A methionine protruding from a helix is the landmark of this site on the target, a glycosyltransferase. Around it lies a stretch of nonpolar side chains bordered by charged ones, most of them acidic.

Target sequence: MTPRFMAAMLSVIIPTNDDPAGLVRTLAALVPVAMDGFVKEVILADPAAQASTLEIAEETGARIVEGPLKAACAVARHPWILVLGSGRVLPAGWEEEAARHIANHGSKAATWGKSGLFRRPKAEDGLLLRADQDAVDALRRRPRRLG

Starting minibinder, 67 residues: MEELRRRFPGWSKRQAGNQAQIEVARERGWDELAETFAAGRIDELSDEQLLDLARVIRAYFDEYQPQ

Folding the sequences together gives this model.
């Protein structure tokens, strides 16, 4: 089976929280797409306060950026960013969805977040954007909905 | 990955990647960790077991991530 990594290369940015099991769940779910080369790096945006969460994060080998989400996004080395909250696992097939979006929808951002009467998508739900775009601005401009 | 999908041709990438991690954990003698992960019950792992799983995950990041 030939992976689809040639269509896109992602930096995944994970804003951490103090839930180490959640972080590990998200990272374990990324292993298949890291094996395919679709995800080229994972960067943790850390203001997490708990030492146990930080110790686990360091053991995964992901880069840790001390600072807000914007600081972590600024050091991404690849053309597309996926922001993904600690504990979030995207639906099966998300990587083909992302690759198709990148191929067909220019620089438009996309989200796996749900919208409702009292709910707007958040970056943590899964936000796909170009590395030169700002996540807050991308969310305000109503990203394309995936999922 | 390709070997696992060849051996189990109905598997998704997620299933194959999960199995790869399970096999590494079992190879290291972490049978309880492997069983709990295979069941999707990561929230039941102790902090020590979470560190061990992070070490399994690290192998895949080191191969496909900047060093």
């Amino acid at each position: 089976m030939t992976p689809r990594f040639m269509a896109a290369m992602l930096s995944v940015i994970i804003p951490t929280n103090d839930d180490p099991a959640g972080l590990v769940r998200t990272l374990a779910a990324l292993v298949p797409v890291a094996m395919d080369g679709f995800v080229k790096e994972v960067i943790l945006a850390d203001p997490a306060a708990q030492a146990s969460t930080l110790e686990i994060a360091e053991e995964t080998g992901a880069r840790i950026v001390e600072g807000p989400l914007k600081a972590a996004c600024a050091v991404a080395r690849h053309p597309w960013i996926l922001v993904l909250g600690s504990g979030r696992v995207l639906p099966a097939g998300w990587e083909e969805e992302a690759a198709r979006h990148i191929a067909n929808h220019g620089s438009k951002a996309a989200t796996w977040g749900k919208s409702g009467l009292f709910r707007r998508p958040k970056a943590e739900d899964g936000l796909l954007l170009r590395a030169d775009q700002d996540a807050v601005d991308a969310l305000r401009r109503r990203p394309r909905r995936l999922g | 990955m390709e070997e696992l999908r060849r051996r189990f041709p109905g598997w998704s990438k997620r299933q194959a990647g999960n199995q790869a991690q399970i096999e590494v954990a079992r190879e290291r003698g972490w049978d309880e960790l492997a069983e709990t992960f295979a069941a999707g019950r990561i929230d039941e792992l102790s902090d020590e077991q979470l560190l061990d799983l992070a070490r399994v995950i690290r192998a895949y990041f080191d191969e496909y991530q900047p060093q």

The binder lays its fourth helix along this stretch, while its second helix reaches toward target Asp36 and Leu90. All structures here are models, and the binding changes estimated from them have not been tested by experiment. Each design is made from the working design, meaning the best one so far.

Problem: Binder Tyr60, in the fourth helix, rests on target Val31 and Met35. What does p.Tyr60Leu do?

Solution: Predicted affinity rises sharply, and this becomes the working design. Leu60 touches only Val31, but binder Ala20 now meets Met35 and binder Phe61 reaches Val31, although some packing is lost elsewhere. The smaller side chain probably lets its neighbors settle closer to the target helix.

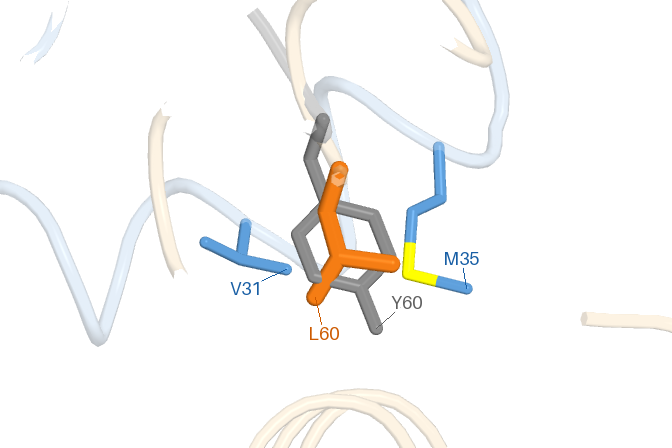
The p.Tyr60Leu substitution, with the old side chain in gray, the new in orange, and target Val31 and Met35 in blue. These views use one predicted model apiece and draw its polar contacts as dashes; only those that persist from model to model count as bonds in the text.

Problem: Binder Gln65, ending the fourth helix, hydrogen-bonds to the backbone of target Val39 and touches Lys40, while binder Pro66 has no lasting contact. How does p.Gln65Met with p.Pro66Asn fare?

Solution: The pair is predicted to strengthen binding and is carried forward. Met65 lies against target Ala34, Val39, Lys40, Glu41 and Val42, binder Phe61 gains target Leu27 and Leu30, and Asn66 stays free. Broader packing may outweigh the lost hydrogen bond, though neither substitution is tested alone.

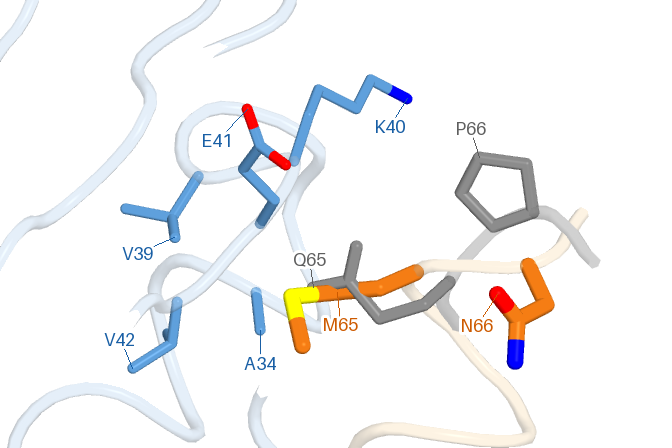
The p.Gln65Met and p.Pro66Asn substitutions, with target Ala34 and Val39 through Val42.

Problem: Binder Asp52, in the fourth helix, has no regular partner on the target. Does p.Asp52Asn matter?

Solution: It is predicted to be neutral and is not kept. Asn52 finds no partner either, so this charge seems unimportant to the interface.

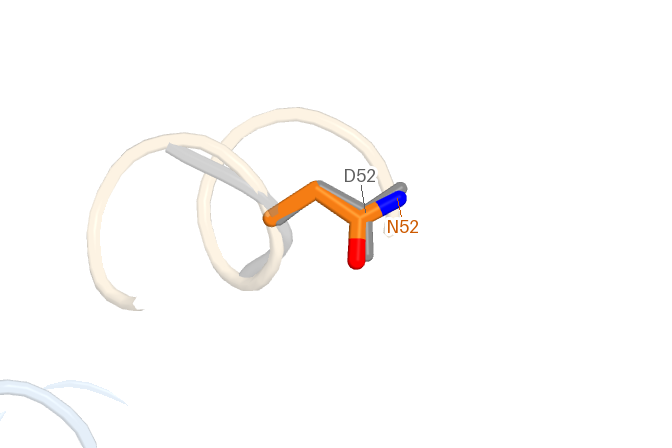
The p.Asp52Asn substitution, with no target residue near enough to draw.

Problem: Binder Ala54, in the same helix, just grazes target Ile56, Glu59 and Thr60. What follows from p.Ala54Gln?

Solution: Predicted affinity holds level, and Ala54 stays. Glutamine reaches target Val24, Glu59 and Thr60, and backbone hydrogen bonds appear elsewhere, but contacts with target Ala28 and Pro20 are lost. The gains and losses may cancel.

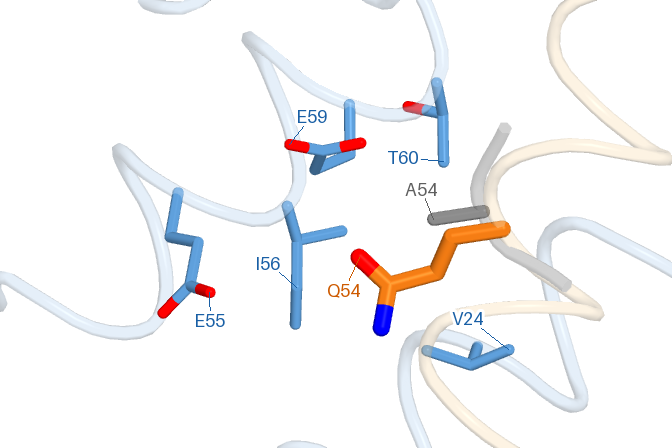
The p.Ala54Gln substitution near target Val24, Ile56, Glu59 and Thr60.

Problem: Binder Tyr64, late in the fourth helix, leans on target Met35. What is the effect of p.Tyr64Val?

Solution: This design is expected to be a weaker binder and is dropped. Val64 touches target Ala34 and Met35, while binder Phe61 loses target Leu30. A small branched side chain may cover the methionine less well than a flat ring.

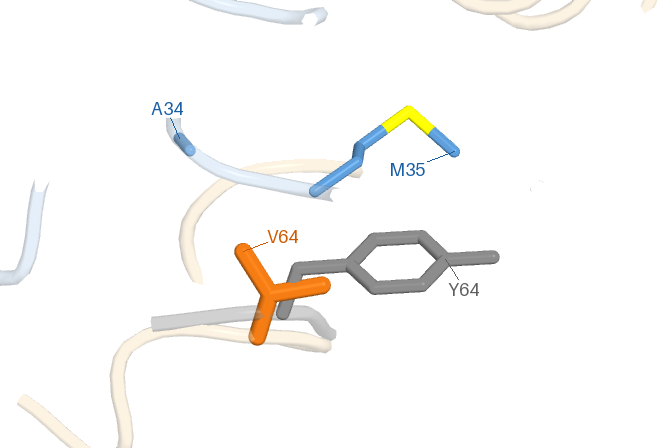
The p.Tyr64Val substitution beside target Ala34 and Met35.

Problem: In the fourth helix, binder Leu53 contacts target Val24, and binder Arg58 lies along target Glu59, Thr60 and Gly61. What happens with p.Leu53Ile and p.Arg58Val?

Solution: Predicted affinity falls steeply, and neither is kept. The binder cannot be placed reliably, so its new contacts are unknown. Both new residues branch at the beta carbon, which may destabilize the helix, but their effects cannot be separated.

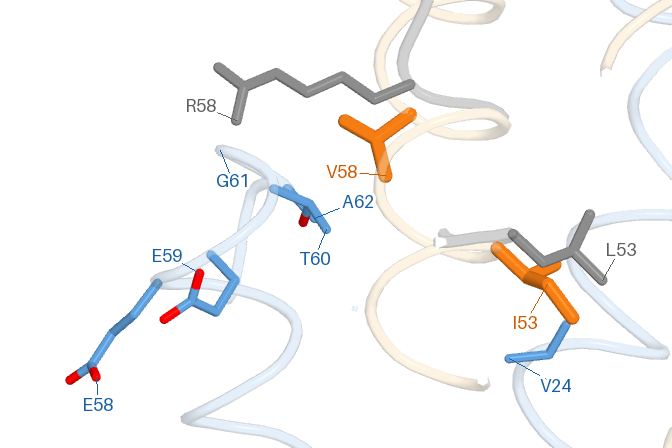
The p.Leu53Ile and p.Arg58Val substitutions, with target Val24 and Glu58 through Ala62.

Problem: Binder Ile57, midway along that helix, sits against target Leu27, Ala28 and Val31. How does p.Ile57Arg turn out?

Solution: It is predicted to be strongly deleterious, so Ile57 remains. No trustworthy bound arrangement emerges. The likely cause is a long, charged side chain forced into a nonpolar patch with nothing to balance its charge.

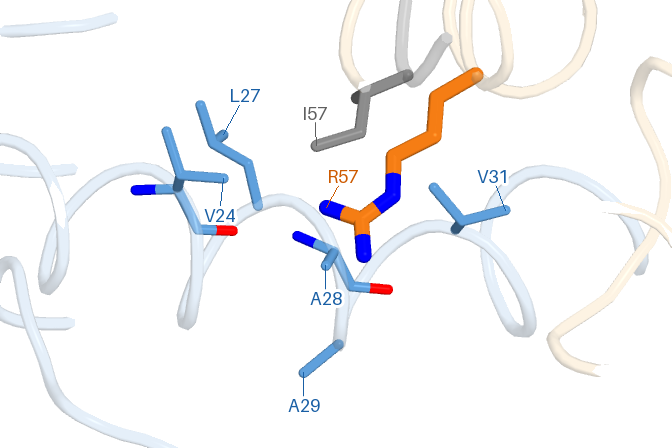
The p.Ile57Arg variant laid onto the earlier design's pose, near target Leu27, Ala28 and Val31.

Problem: Binder Ile42, in a loop, touches target Arg25, and binder Leu53 meets target Val24. What comes of p.Ile42Glu with p.Leu53Ala?

Solution: Together they are predicted to weaken binding and are set aside. Glu42 forms no lasting contact despite the nearby arginine, Ala53 only brushes Val24, and binder Phe37 loses target Ala28. Reduced nonpolar packing at either position could be responsible.

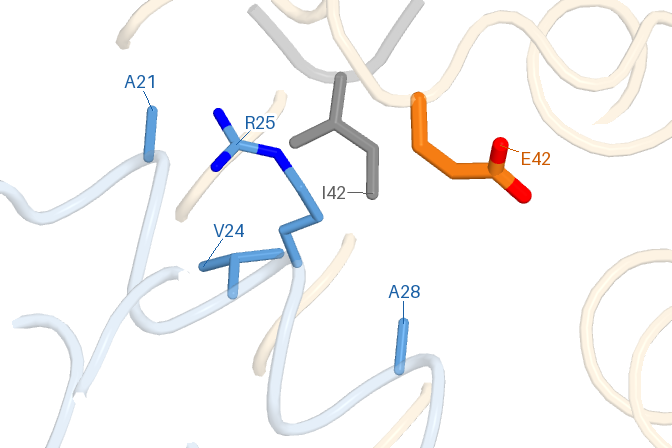
The p.Ile42Glu substitution, with target Ala21, Val24, Arg25 and Ala28.

Problem: Binder Ala16, in the second helix, makes no consistent contact with the target. What does p.Ala16Leu do?

Solution: It is predicted to be beneficial and joins the working design. Leu16 also stays clear of the target, so its own contacts do not explain the result. Binder Arg5 gains a salt bridge to target Asp36, and binder Lys13 gains one to target Glu95 plus contact with Pro32, perhaps through a shift in the binder's helices.

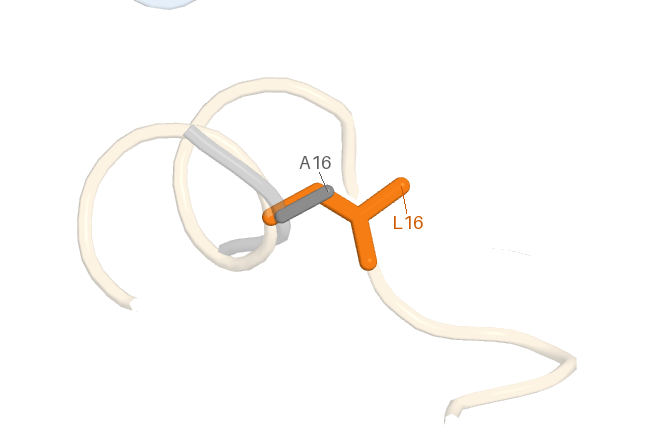
The p.Ala16Leu substitution, with no target residue within drawing range.

Problem: Binder Arg14, in the second helix, hydrogen-bonds to the backbone of target Leu90 and touches Ala92, while binder Arg58 spans target Glu59 to Gly61. What about p.Arg14Tyr with p.Arg58Asp?

Solution: Predicted binding is about the same, and both arginines stay. Tyr14 contacts target Pro32 and Ala92 and hydrogen-bonds to Glu95 and the Gly93 backbone, whereas Asp58 retains only target Thr60. A gain at one position might mask a loss at the other.

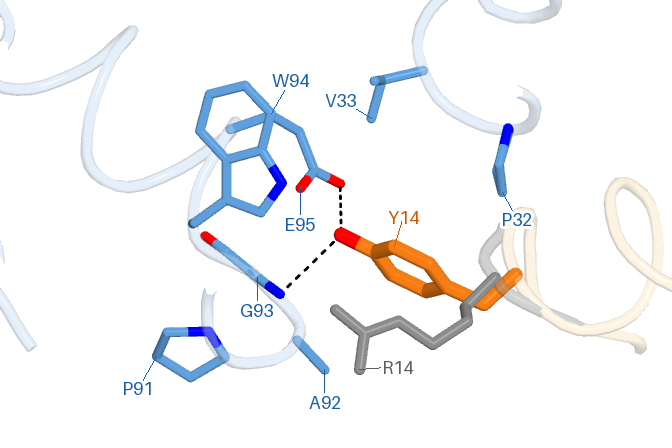
The p.Arg14Tyr substitution among target Pro32, Ala92, Gly93 and Glu95.

Problem: The only target partner of binder Leu53 is Val24. How does p.Leu53Val fare alone?

Solution: It is predicted to weaken binding greatly and is discarded. Val53 still touches Val24, but binder Arg14 loses target Leu90 and Ala92, and binder Gln21 loses its hydrogen bond to the backbone of target Ala28. Beta branching here may disturb the binder's fold, which would also fit the isoleucine design suffering more than the alanine one, though each carried a second substitution.

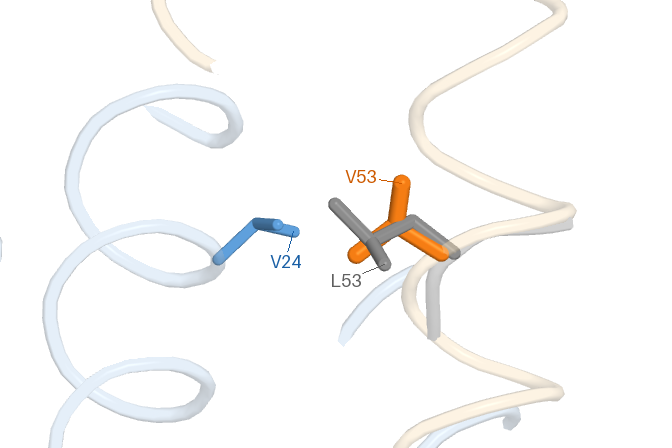
The p.Leu53Val substitution next to target Val24.

Problem: Binder Phe61, in the fourth helix, nestles among target Leu27, Leu30, Val31, Ala34 and Val42. What results from p.Phe61Met?

Solution: The change is predicted to be neutral, and Phe61 is retained. Methionine keeps Leu30, Val31 and Ala34, and binder Ala54 picks up target Thr60. A flexible nonpolar chain apparently fills enough of this hollow.

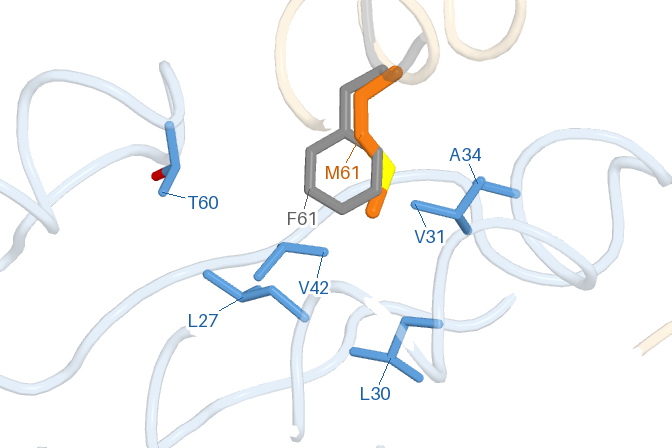
The p.Phe61Met substitution amid target Leu27, Leu30, Val31, Ala34 and Val42.

Problem: Binder Leu50, early in the fourth helix, covers target Pro20, Ala21, Val24 and Ile56. What is the effect of p.Leu50Val?

Solution: Predicted affinity hardly moves, so the working design stands. Valine keeps all but Pro20, and a few contacts elsewhere lapse. This end of the interface seems to tolerate a shorter nonpolar residue.

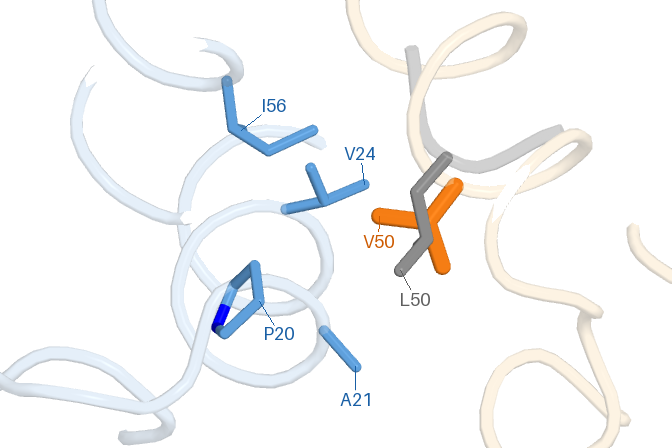
The p.Leu50Val substitution, with target Pro20, Ala21, Val24 and Ile56.

Problem: Binder Arg55, in the same helix, forms a salt bridge with target Glu59. What happens with p.Arg55Asn?

Solution: The design is expected to bind about equally well and is not adopted. Asn55 touches Glu59 and hydrogen-bonds to it, which may make up for the lost charge pair.

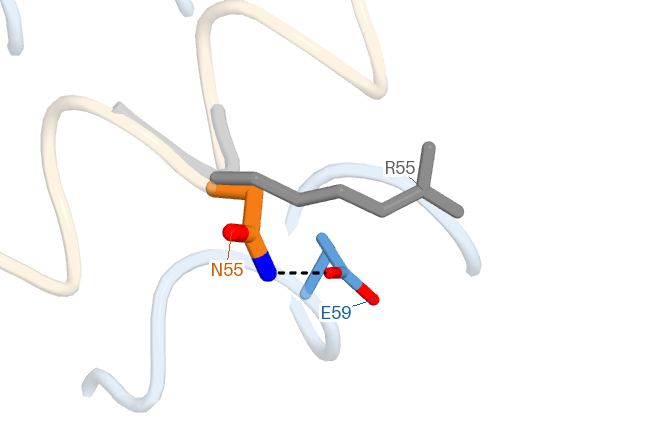
The p.Arg55Asn substitution beside target Glu59.

Problem: Binder Gln67, at the chain's end, only skims target Lys40. Does p.Gln67Arg matter?

Solution: Predicted binding is essentially unchanged, and Gln67 stays. Arg67 has no settled contact, probably because this tail lies mostly in solvent.

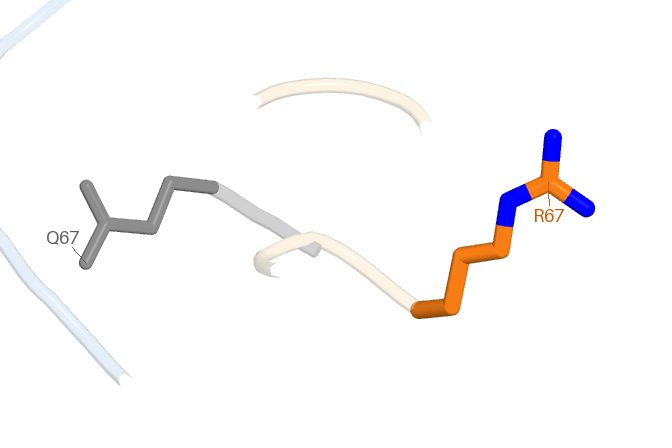
The p.Gln67Arg substitution, with the old binder laid onto the new pose and no target residue close enough to draw.

Problem: Binder Tyr64 lies against target Met35. How does p.Tyr64Gln turn out?

Solution: Predicted affinity falls, and tyrosine is kept. Gln64 touches target Ala34 and Met35, but the fourth helix loses contacts with target Ile56, Glu59 and Gly61 while gaining a hydrogen bond to the Glu58 backbone. As with valine, reaching Ala34 seems not to compensate for losing the ring.

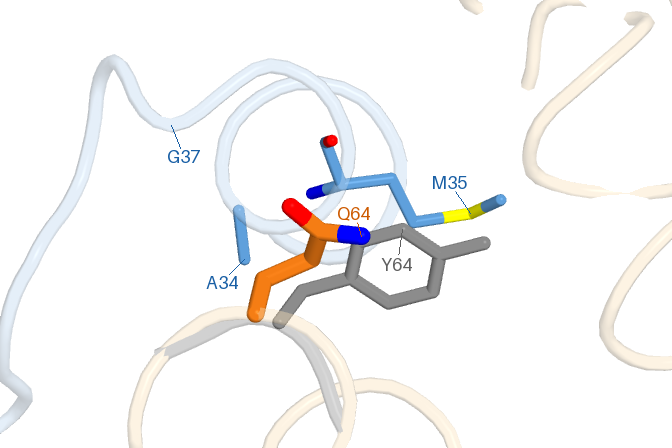
The p.Tyr64Gln substitution near target Ala34, Met35 and Gly37.

The best design overall carries p.Ala16Leu, p.Tyr60Leu, p.Gln65Met and p.Pro66Asn. Its interface is modeled with confidence, and it is expected to be a much stronger binder than the starting design.

Final sequence: MEELRRRFPGWSKRQLGNQAQIEVARERGWDELAETFAAGRIDELSDEQLLDLARVIRALFDEYMNQ

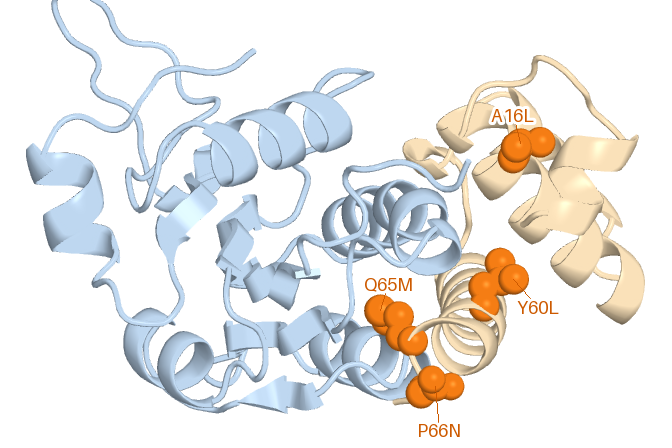
The whole final complex, with the target in pale blue, the binder in pale orange, and side chains that differ from the start as orange spheres.

The predictions favor a binder helix with a nonpolar face running along the target from Val24 to Met35. On the binder, that means leucine at 53, isoleucine at 57, leucine rather than tyrosine at 60, phenylalanine or methionine at 61, and tyrosine at 64. They also favor Met65, introduced with Asn66, and Leu16, which appears to act indirectly.

Binder positions 50, 52, 54, 55 and 67 accept the alternatives tried, without predicted gain. The models argue against burying a charge at 57, placing a beta-branched residue at 53, removing the ring at 64, or giving up the nonpolar bulk at 42 and 53 together.